Client: The target is a cupin type-2 domain-containing protein from Oscillospiraceae.

Target sequence: MYTLSENCPRKDVCVQNGKGLIHIKDLTDKEGLYGHGRMFAHVTVDPGCSIGYHNHEHETEFYYIIKGEAVFNDDGKEVIVHAGDICATGYGHYHGLENRTEEPVELIALIVME

Starting minibinder: QNYPPDSPLGIVAQLIRAQEELVRQARRAGAPRSTQATRRRQLRLERRFFARLAASEAAERARRLGLSPSASQ

The two are predicted to dock like this:
Amino acid sequence: MYTLSENCPRKDVCVQNGKGLIHIKDLTDKEGLYGHGRMFAHVTVDPGCSIGYHNHEHETEFYYIIKGEAVFNDDGKEVIVHAGDICATGYGHYHGLENRTEEPVELIALIVME
Amino acid sequence: QNYPPDSPLGIVAQLIRAQEELVRQARRAGAPRSTQATRRRQLRLERRFFARLAASEAAERARRLGLSPSASQ
Repeated sequence: MYTLSENCPRKDVCVQNGKGLIHIKDLTDKEGLYGHGRMFAHVTVDPGCSIGYHNHEHETEFYYIIKGEAVFNDDGKEVIVHAGDICATGYGHYHGLENRTEEPVELIALIVME
Repeated sequence: QNYPPDSPLGIVAQLIRAQEELVRQARRAGAPRSTQATRRRQLRLERRFFARLAASEAAERARRLGLSPSASQ
């Protein structure tokens, strides 16, 4: 099975009361993940934008950074992450991600159901 | 195993490889025990997700090819 990039659903949304609009390209959905996950997306965070601080219950969200530098908020502790780094948040823990640079940050977001 | 690198299984395989390296690095660096435990837990979750997704895809492919045991189930 395949989906051409031009046919992937796209949205520009404020995520979890973060700053600015986040560019989300859905690579597949819960049906395409057979119910084992609910999100698989390429995400672009432009300069000065952020994914707001929030938690995950009964699921775990992974960010795989593929380009740029971001500030990852891990239960209130800020950590700088770069391409190749993995962030994971679940079990009621909180996270957020902010681009404080002048270049876009790109990541793959995957939400896995418990 | 050969999964297209832009498929869910291909990308999760990449996440597993990256997490395996992070586990090794945390161990070599003497990272806090809680950090090492968290990285191992994340690796287990990634591996479990991969296995479940792969099994579901295999079952769906078998069903489409008529290899499924029963449609009445």

Consultant: All structures and binding effects here are computed predictions, untested by experiment.

Client: Binder E46, in helix 2, rests against target F62. Your verdict on E46R: tighter, looser, or the same?

Consultant: Looser, as predicted, with no reliable pose. A long, positive side chain probably suits this aromatic surface poorly.

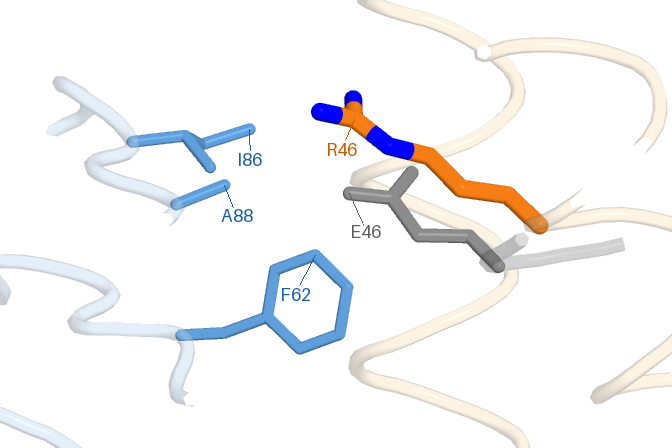
E46R near target F62, I86 and A88, with the old side chain gray, the new one orange and target residues blue. The close-ups each come from a single predicted structure, whose polar contacts are dashed; the text follows the consensus of the predictions, so the two can differ.

Client: Binder R52 touches target H36 and makes a backbone hydrogen bond to it, while binder E60 touches target Y34. Is binding better after R52M+E60Q?

Consultant: No, it is predicted to be worse. The placement is uncertain, and either mutation could be responsible.

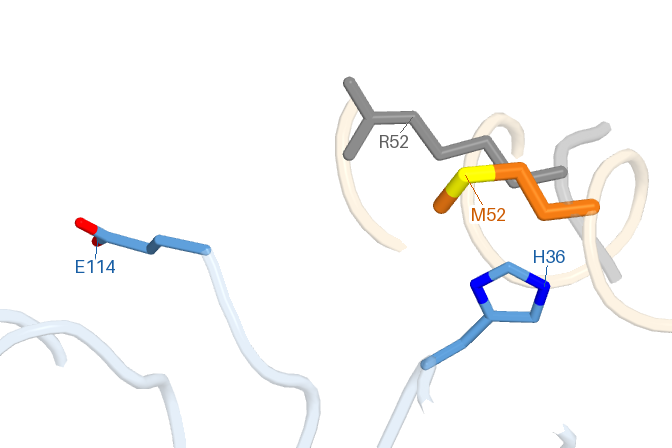
R52M near target H36 and E114.

Client: Binder R48 grazes target E114, and binder S56 meets target Y34 and hydrogen-bonds to H36. True or false: R48N+S56V binds about as well as the baseline?

Consultant: False; modeled binding is far worse, with no settled pose. Valine lacks serine's hydroxyl, which may matter, but R48N could contribute too.

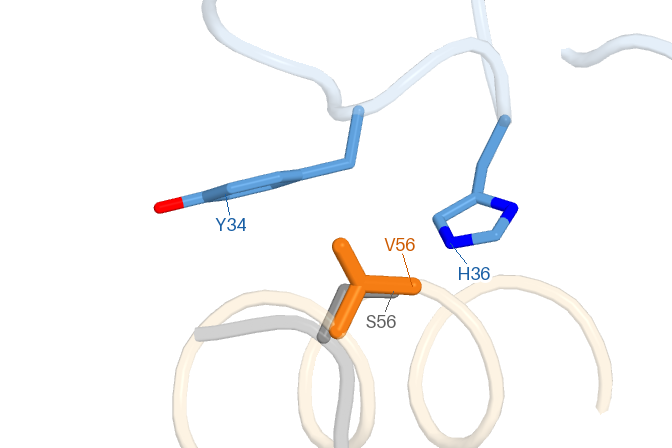
S56V overlaid on the baseline pose, near target Y34 and H36.

Client: Binder L45 lies against target T60, F62 and V112, and binder R52 against target H36. Your verdict on L45I+R52P?

Consultant: Far looser in the prediction, without a dependable pose. Proline may disrupt helix 2, and isoleucine's branching may fit badly.

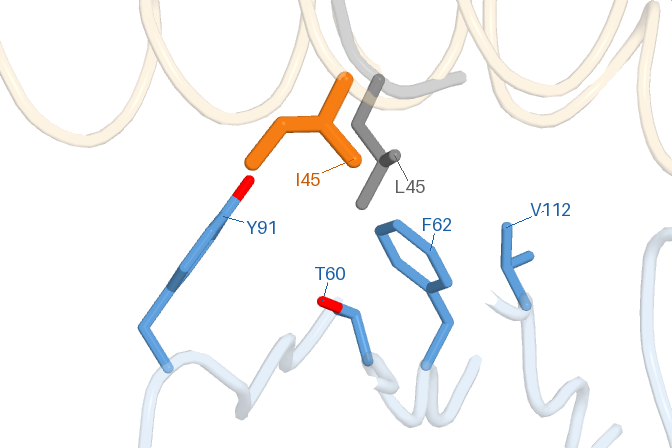
L45I overlaid on the baseline pose, near target T60, F62, Y91 and V112.

Client: Back to binder E46, on target F62. Does E46Q improve binding?

Consultant: Yes, predicted binding improves, and this becomes the baseline. Q46 still touches target F62, though binder P8 loses target L33. Removing a charge while keeping the size likely suits this nonpolar patch.

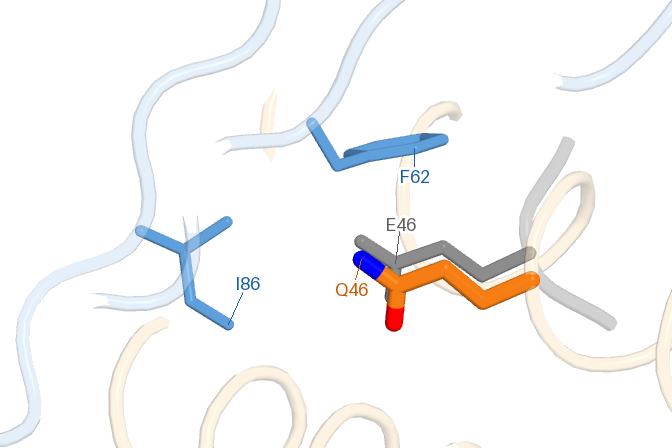
E46Q near target F62 and I86.

Client: Binder F49 contacts target H36, L110 and V112, and binder L53 sits by target L33 and Y34. Is it true that F49K+L53F matches the baseline?

Consultant: No, expected binding is much worse, and no clear pose emerges. Lysine may bury a charge, or the new phenylalanine may crowd its neighbors.

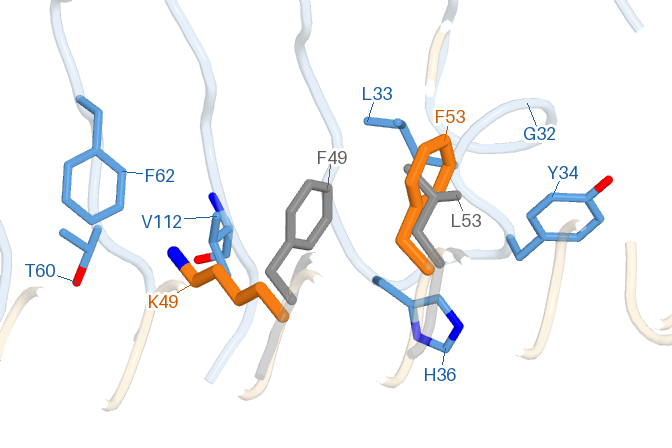
F49K+L53F overlaid on the baseline pose, near target G32, L33, Y34, H36, T60, F62 and V112.

Client: Binder I11, in helix 1, touches target F40 and I108, while binder S56 meets target Y34 and H36. Tighter, looser, or the same with I11K+S56I?

Consultant: Much looser, by prediction, and the binder cannot be placed reliably. Charge on a hydrophobic patch and loss of serine's hydrogen bond are both plausible causes.

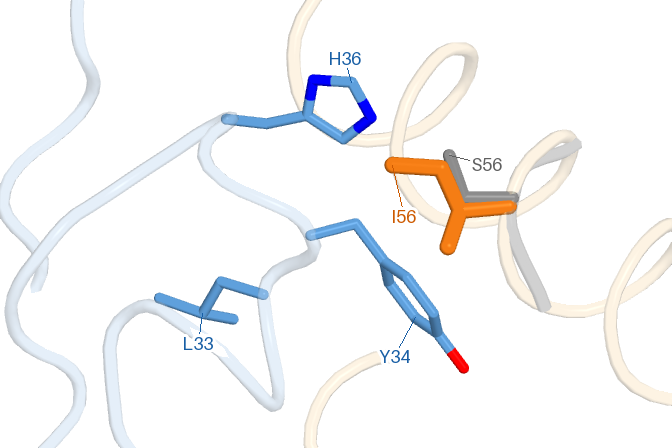
S56I overlaid on the baseline pose, near target L33, Y34 and H36.

Client: Binder L22 rests on target I86, and binder Q46 on target F62. Is L22K+Q46L better, or not?

Consultant: Far better in predicted binding, so both mutations enter the baseline. K22 hydrogen-bonds to the backbone of target I86, and L46 lies against target F62. Binder P8, I11 and L15 gain target Y2, L27 and L110 respectively, while binder L45 loses F62. Leucine's nonpolar fit and the new bond may both help, but no candidate separates them.

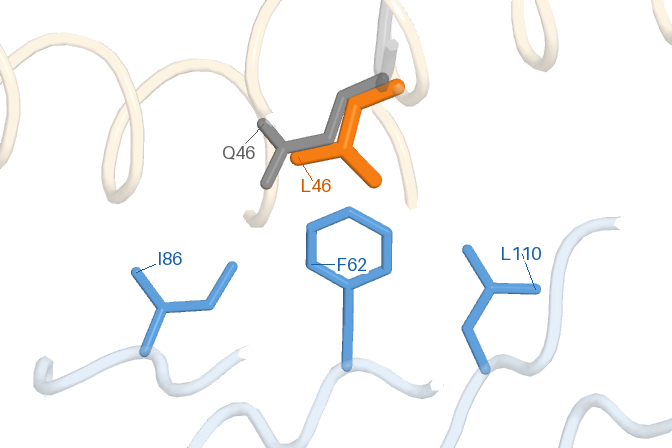
Q46L near target F62, I86 and L110.

Client: Binder F49 covers target H36, L110 and V112. True or false: F49A leaves binding about equal?

Consultant: False; computed binding is far worse, with no convincing pose. Alanine is presumably too small to fill the ring's space.

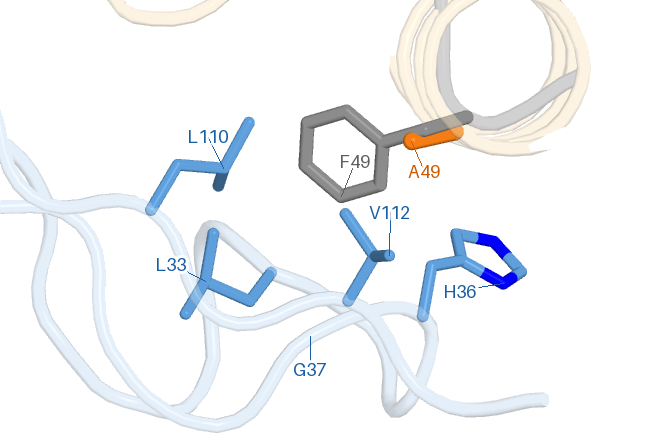
F49A overlaid on the baseline pose, near target L33, H36, G37, L110 and V112.

Client: Binder R48 now hydrogen-bonds to the backbone of target M113. What is the verdict on R48E?

Consultant: Far looser, as modeled, and the pose is unresolved. Glutamate's side chain cannot donate that bond and may repel nearby target E114.

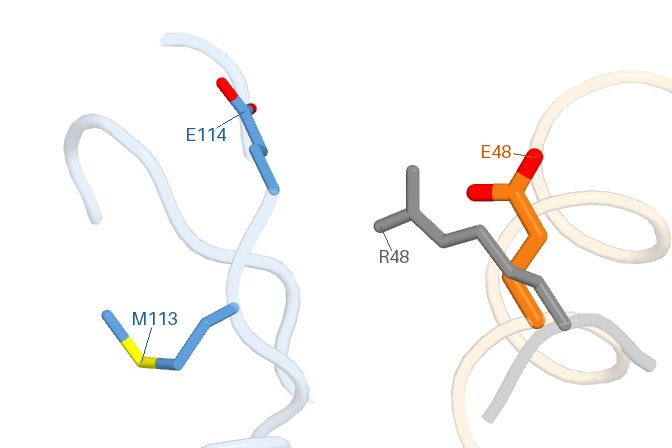
R48E overlaid on the baseline pose, near target M113 and E114.

Client: R48D replaces the same arginine at target M113. Is that better than the baseline?

Consultant: No, it is predicted to be much worse, again without a settled pose. Aspartate is shorter but also negative, so the same explanation probably applies.

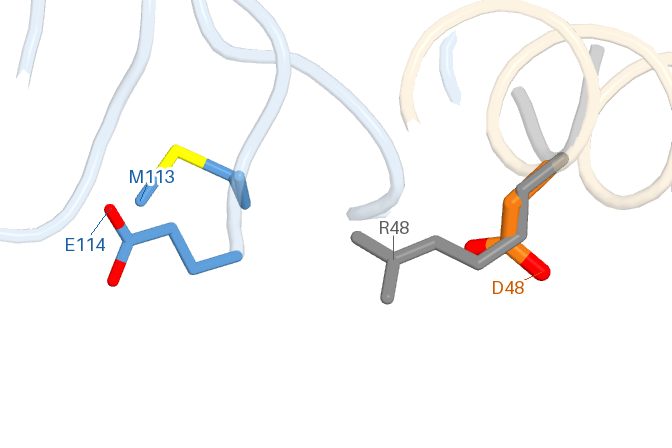
R48D overlaid on the baseline pose, near target M113 and E114.

Client: Binder L46 touches target F62. Suppose I claim L46W binds about equally?

Consultant: False; predicted binding is far worse. W46 reaches target F62 and A88, but the binder shifts. Helix 1 gains contacts with target L33, Y64 and F62, and loses others with Y2, L27 and F40. Tryptophan seems too bulky here.

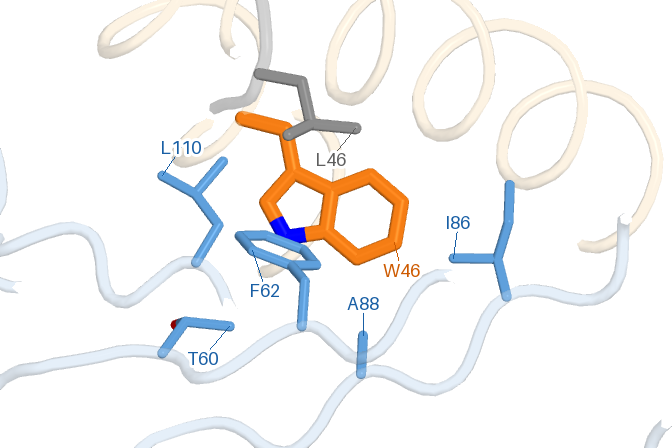
L46W near target T60, F62, I86, A88 and L110.

Client: Consider binder F49 again, on target H36, L110 and V112. Is F49Y tighter, looser, or the same?

Consultant: Looser, in the model, although Y49 keeps those partners. Binder Q14 and L45 gain target Y64 and V112 respectively, while binder I11 loses target L27. The contacts offer no clear explanation, though burying a hydroxyl may be costly.

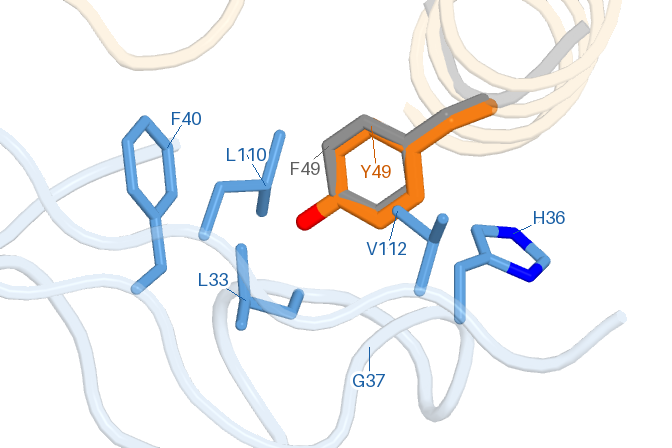
F49Y near target L33, H36, G37, F40, L110 and V112.

Client: Binder L15, in helix 1, nestles among target Y64, I86, I108 and L110. Does L15D bind better?

Consultant: No, it is expected to bind worse. D15 keeps only target I86, and binder I11 loses target L27, although binder Q14 gains a hydrogen bond to target Y64. A short, charged side chain likely cannot replace leucine's hydrophobic packing.

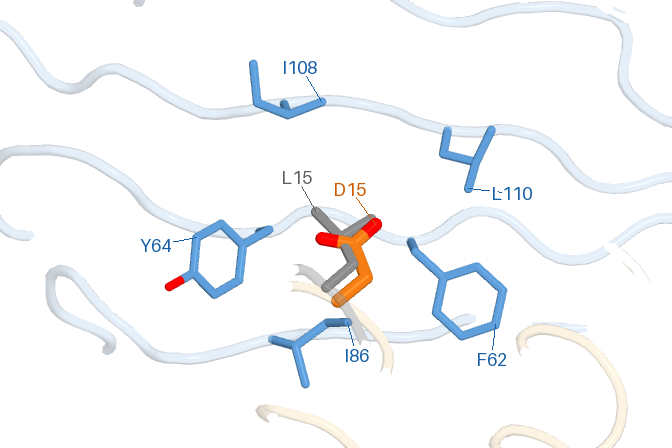
L15D near target F62, Y64, I86, I108 and L110.

Client: Binder Q42, in helix 2, meets target F62 and A88. True or false: Q42M is on a par with the baseline?

Consultant: False; modeled binding is much worse, with no trustworthy pose. The contacts do not explain this, since methionine would seem to suit those nonpolar neighbors.

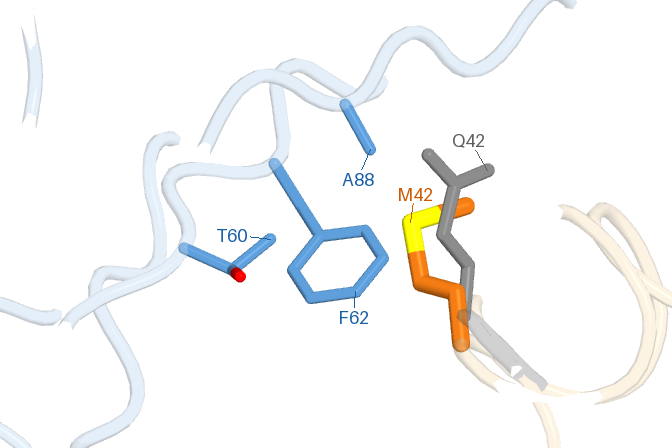
Q42M overlaid on the baseline pose, near target T60, F62 and A88.

Client: Binder R52 has its packing and backbone hydrogen bond with target H36. Your verdict on R52K?

Consultant: Far looser, by prediction. K52 makes no lasting contact and the pose moves, with binder P8 losing target Y2 and binder I11 losing target L27 and I108. Charge alone appears insufficient, so arginine's reach and flat tip may matter.

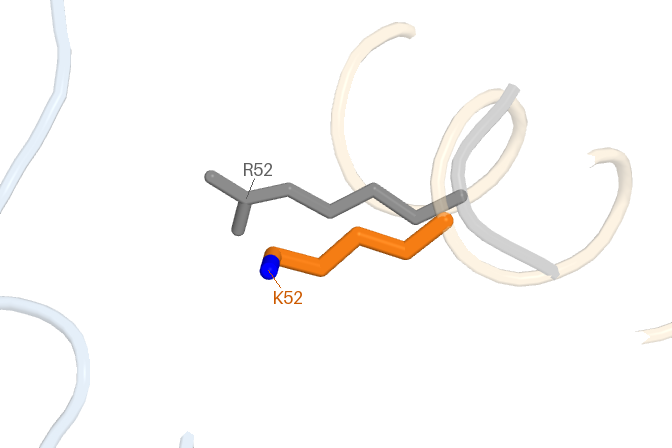
R52K with the baseline binder overlaid on the new pose and no target residue close enough to draw.

Client: Which candidate ranks highest overall?

Consultant: The one carrying L22K+E46L relative to the start, which it far surpasses in predicted binding. Its interface is modeled with confidence.

Its sequence: QNYPPDSPLGIVAQLIRAQEEKVRQARRAGAPRSTQATRRRQLRLLRRFFARLAASEAAERARRLGLSPSASQ

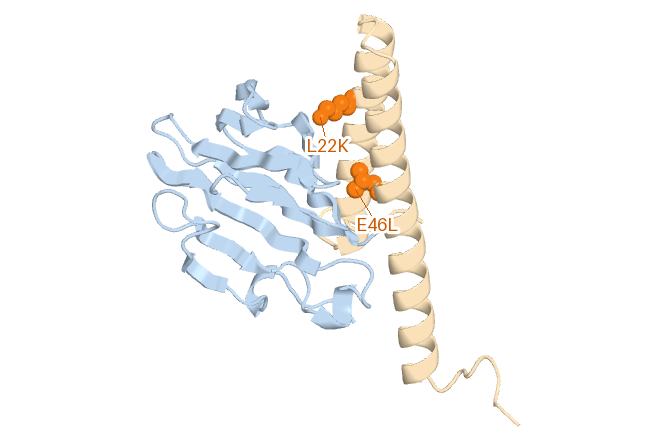
The whole final complex, with the target pale blue, the binder pale orange and the L22K+E46L side chains as orange spheres.

Client: So what does this target want from a binder?

Consultant: The predictions favor well-sized hydrophobic side chains against the target's strands. That means binder I11 on target F40 and I108, binder L15 among target Y64, I86, I108 and L110, binder L46 on target F62, and binder F49 on target L110 and V112.

Around that core, they favor hydrogen bonds from binder R48 to the backbone of target M113, and from binder R52 and S56 to target H36. Binder K22 adds one to the backbone of target I86, though its support comes only in combination with L46. Binder Q42 is preferred over methionine.

On the binder, they argue against charge or excess bulk at 46, aspartate at 15, acids at 48 and alanine at 49. Even the conservative mutations F49Y and R52K are predicted to weaken binding.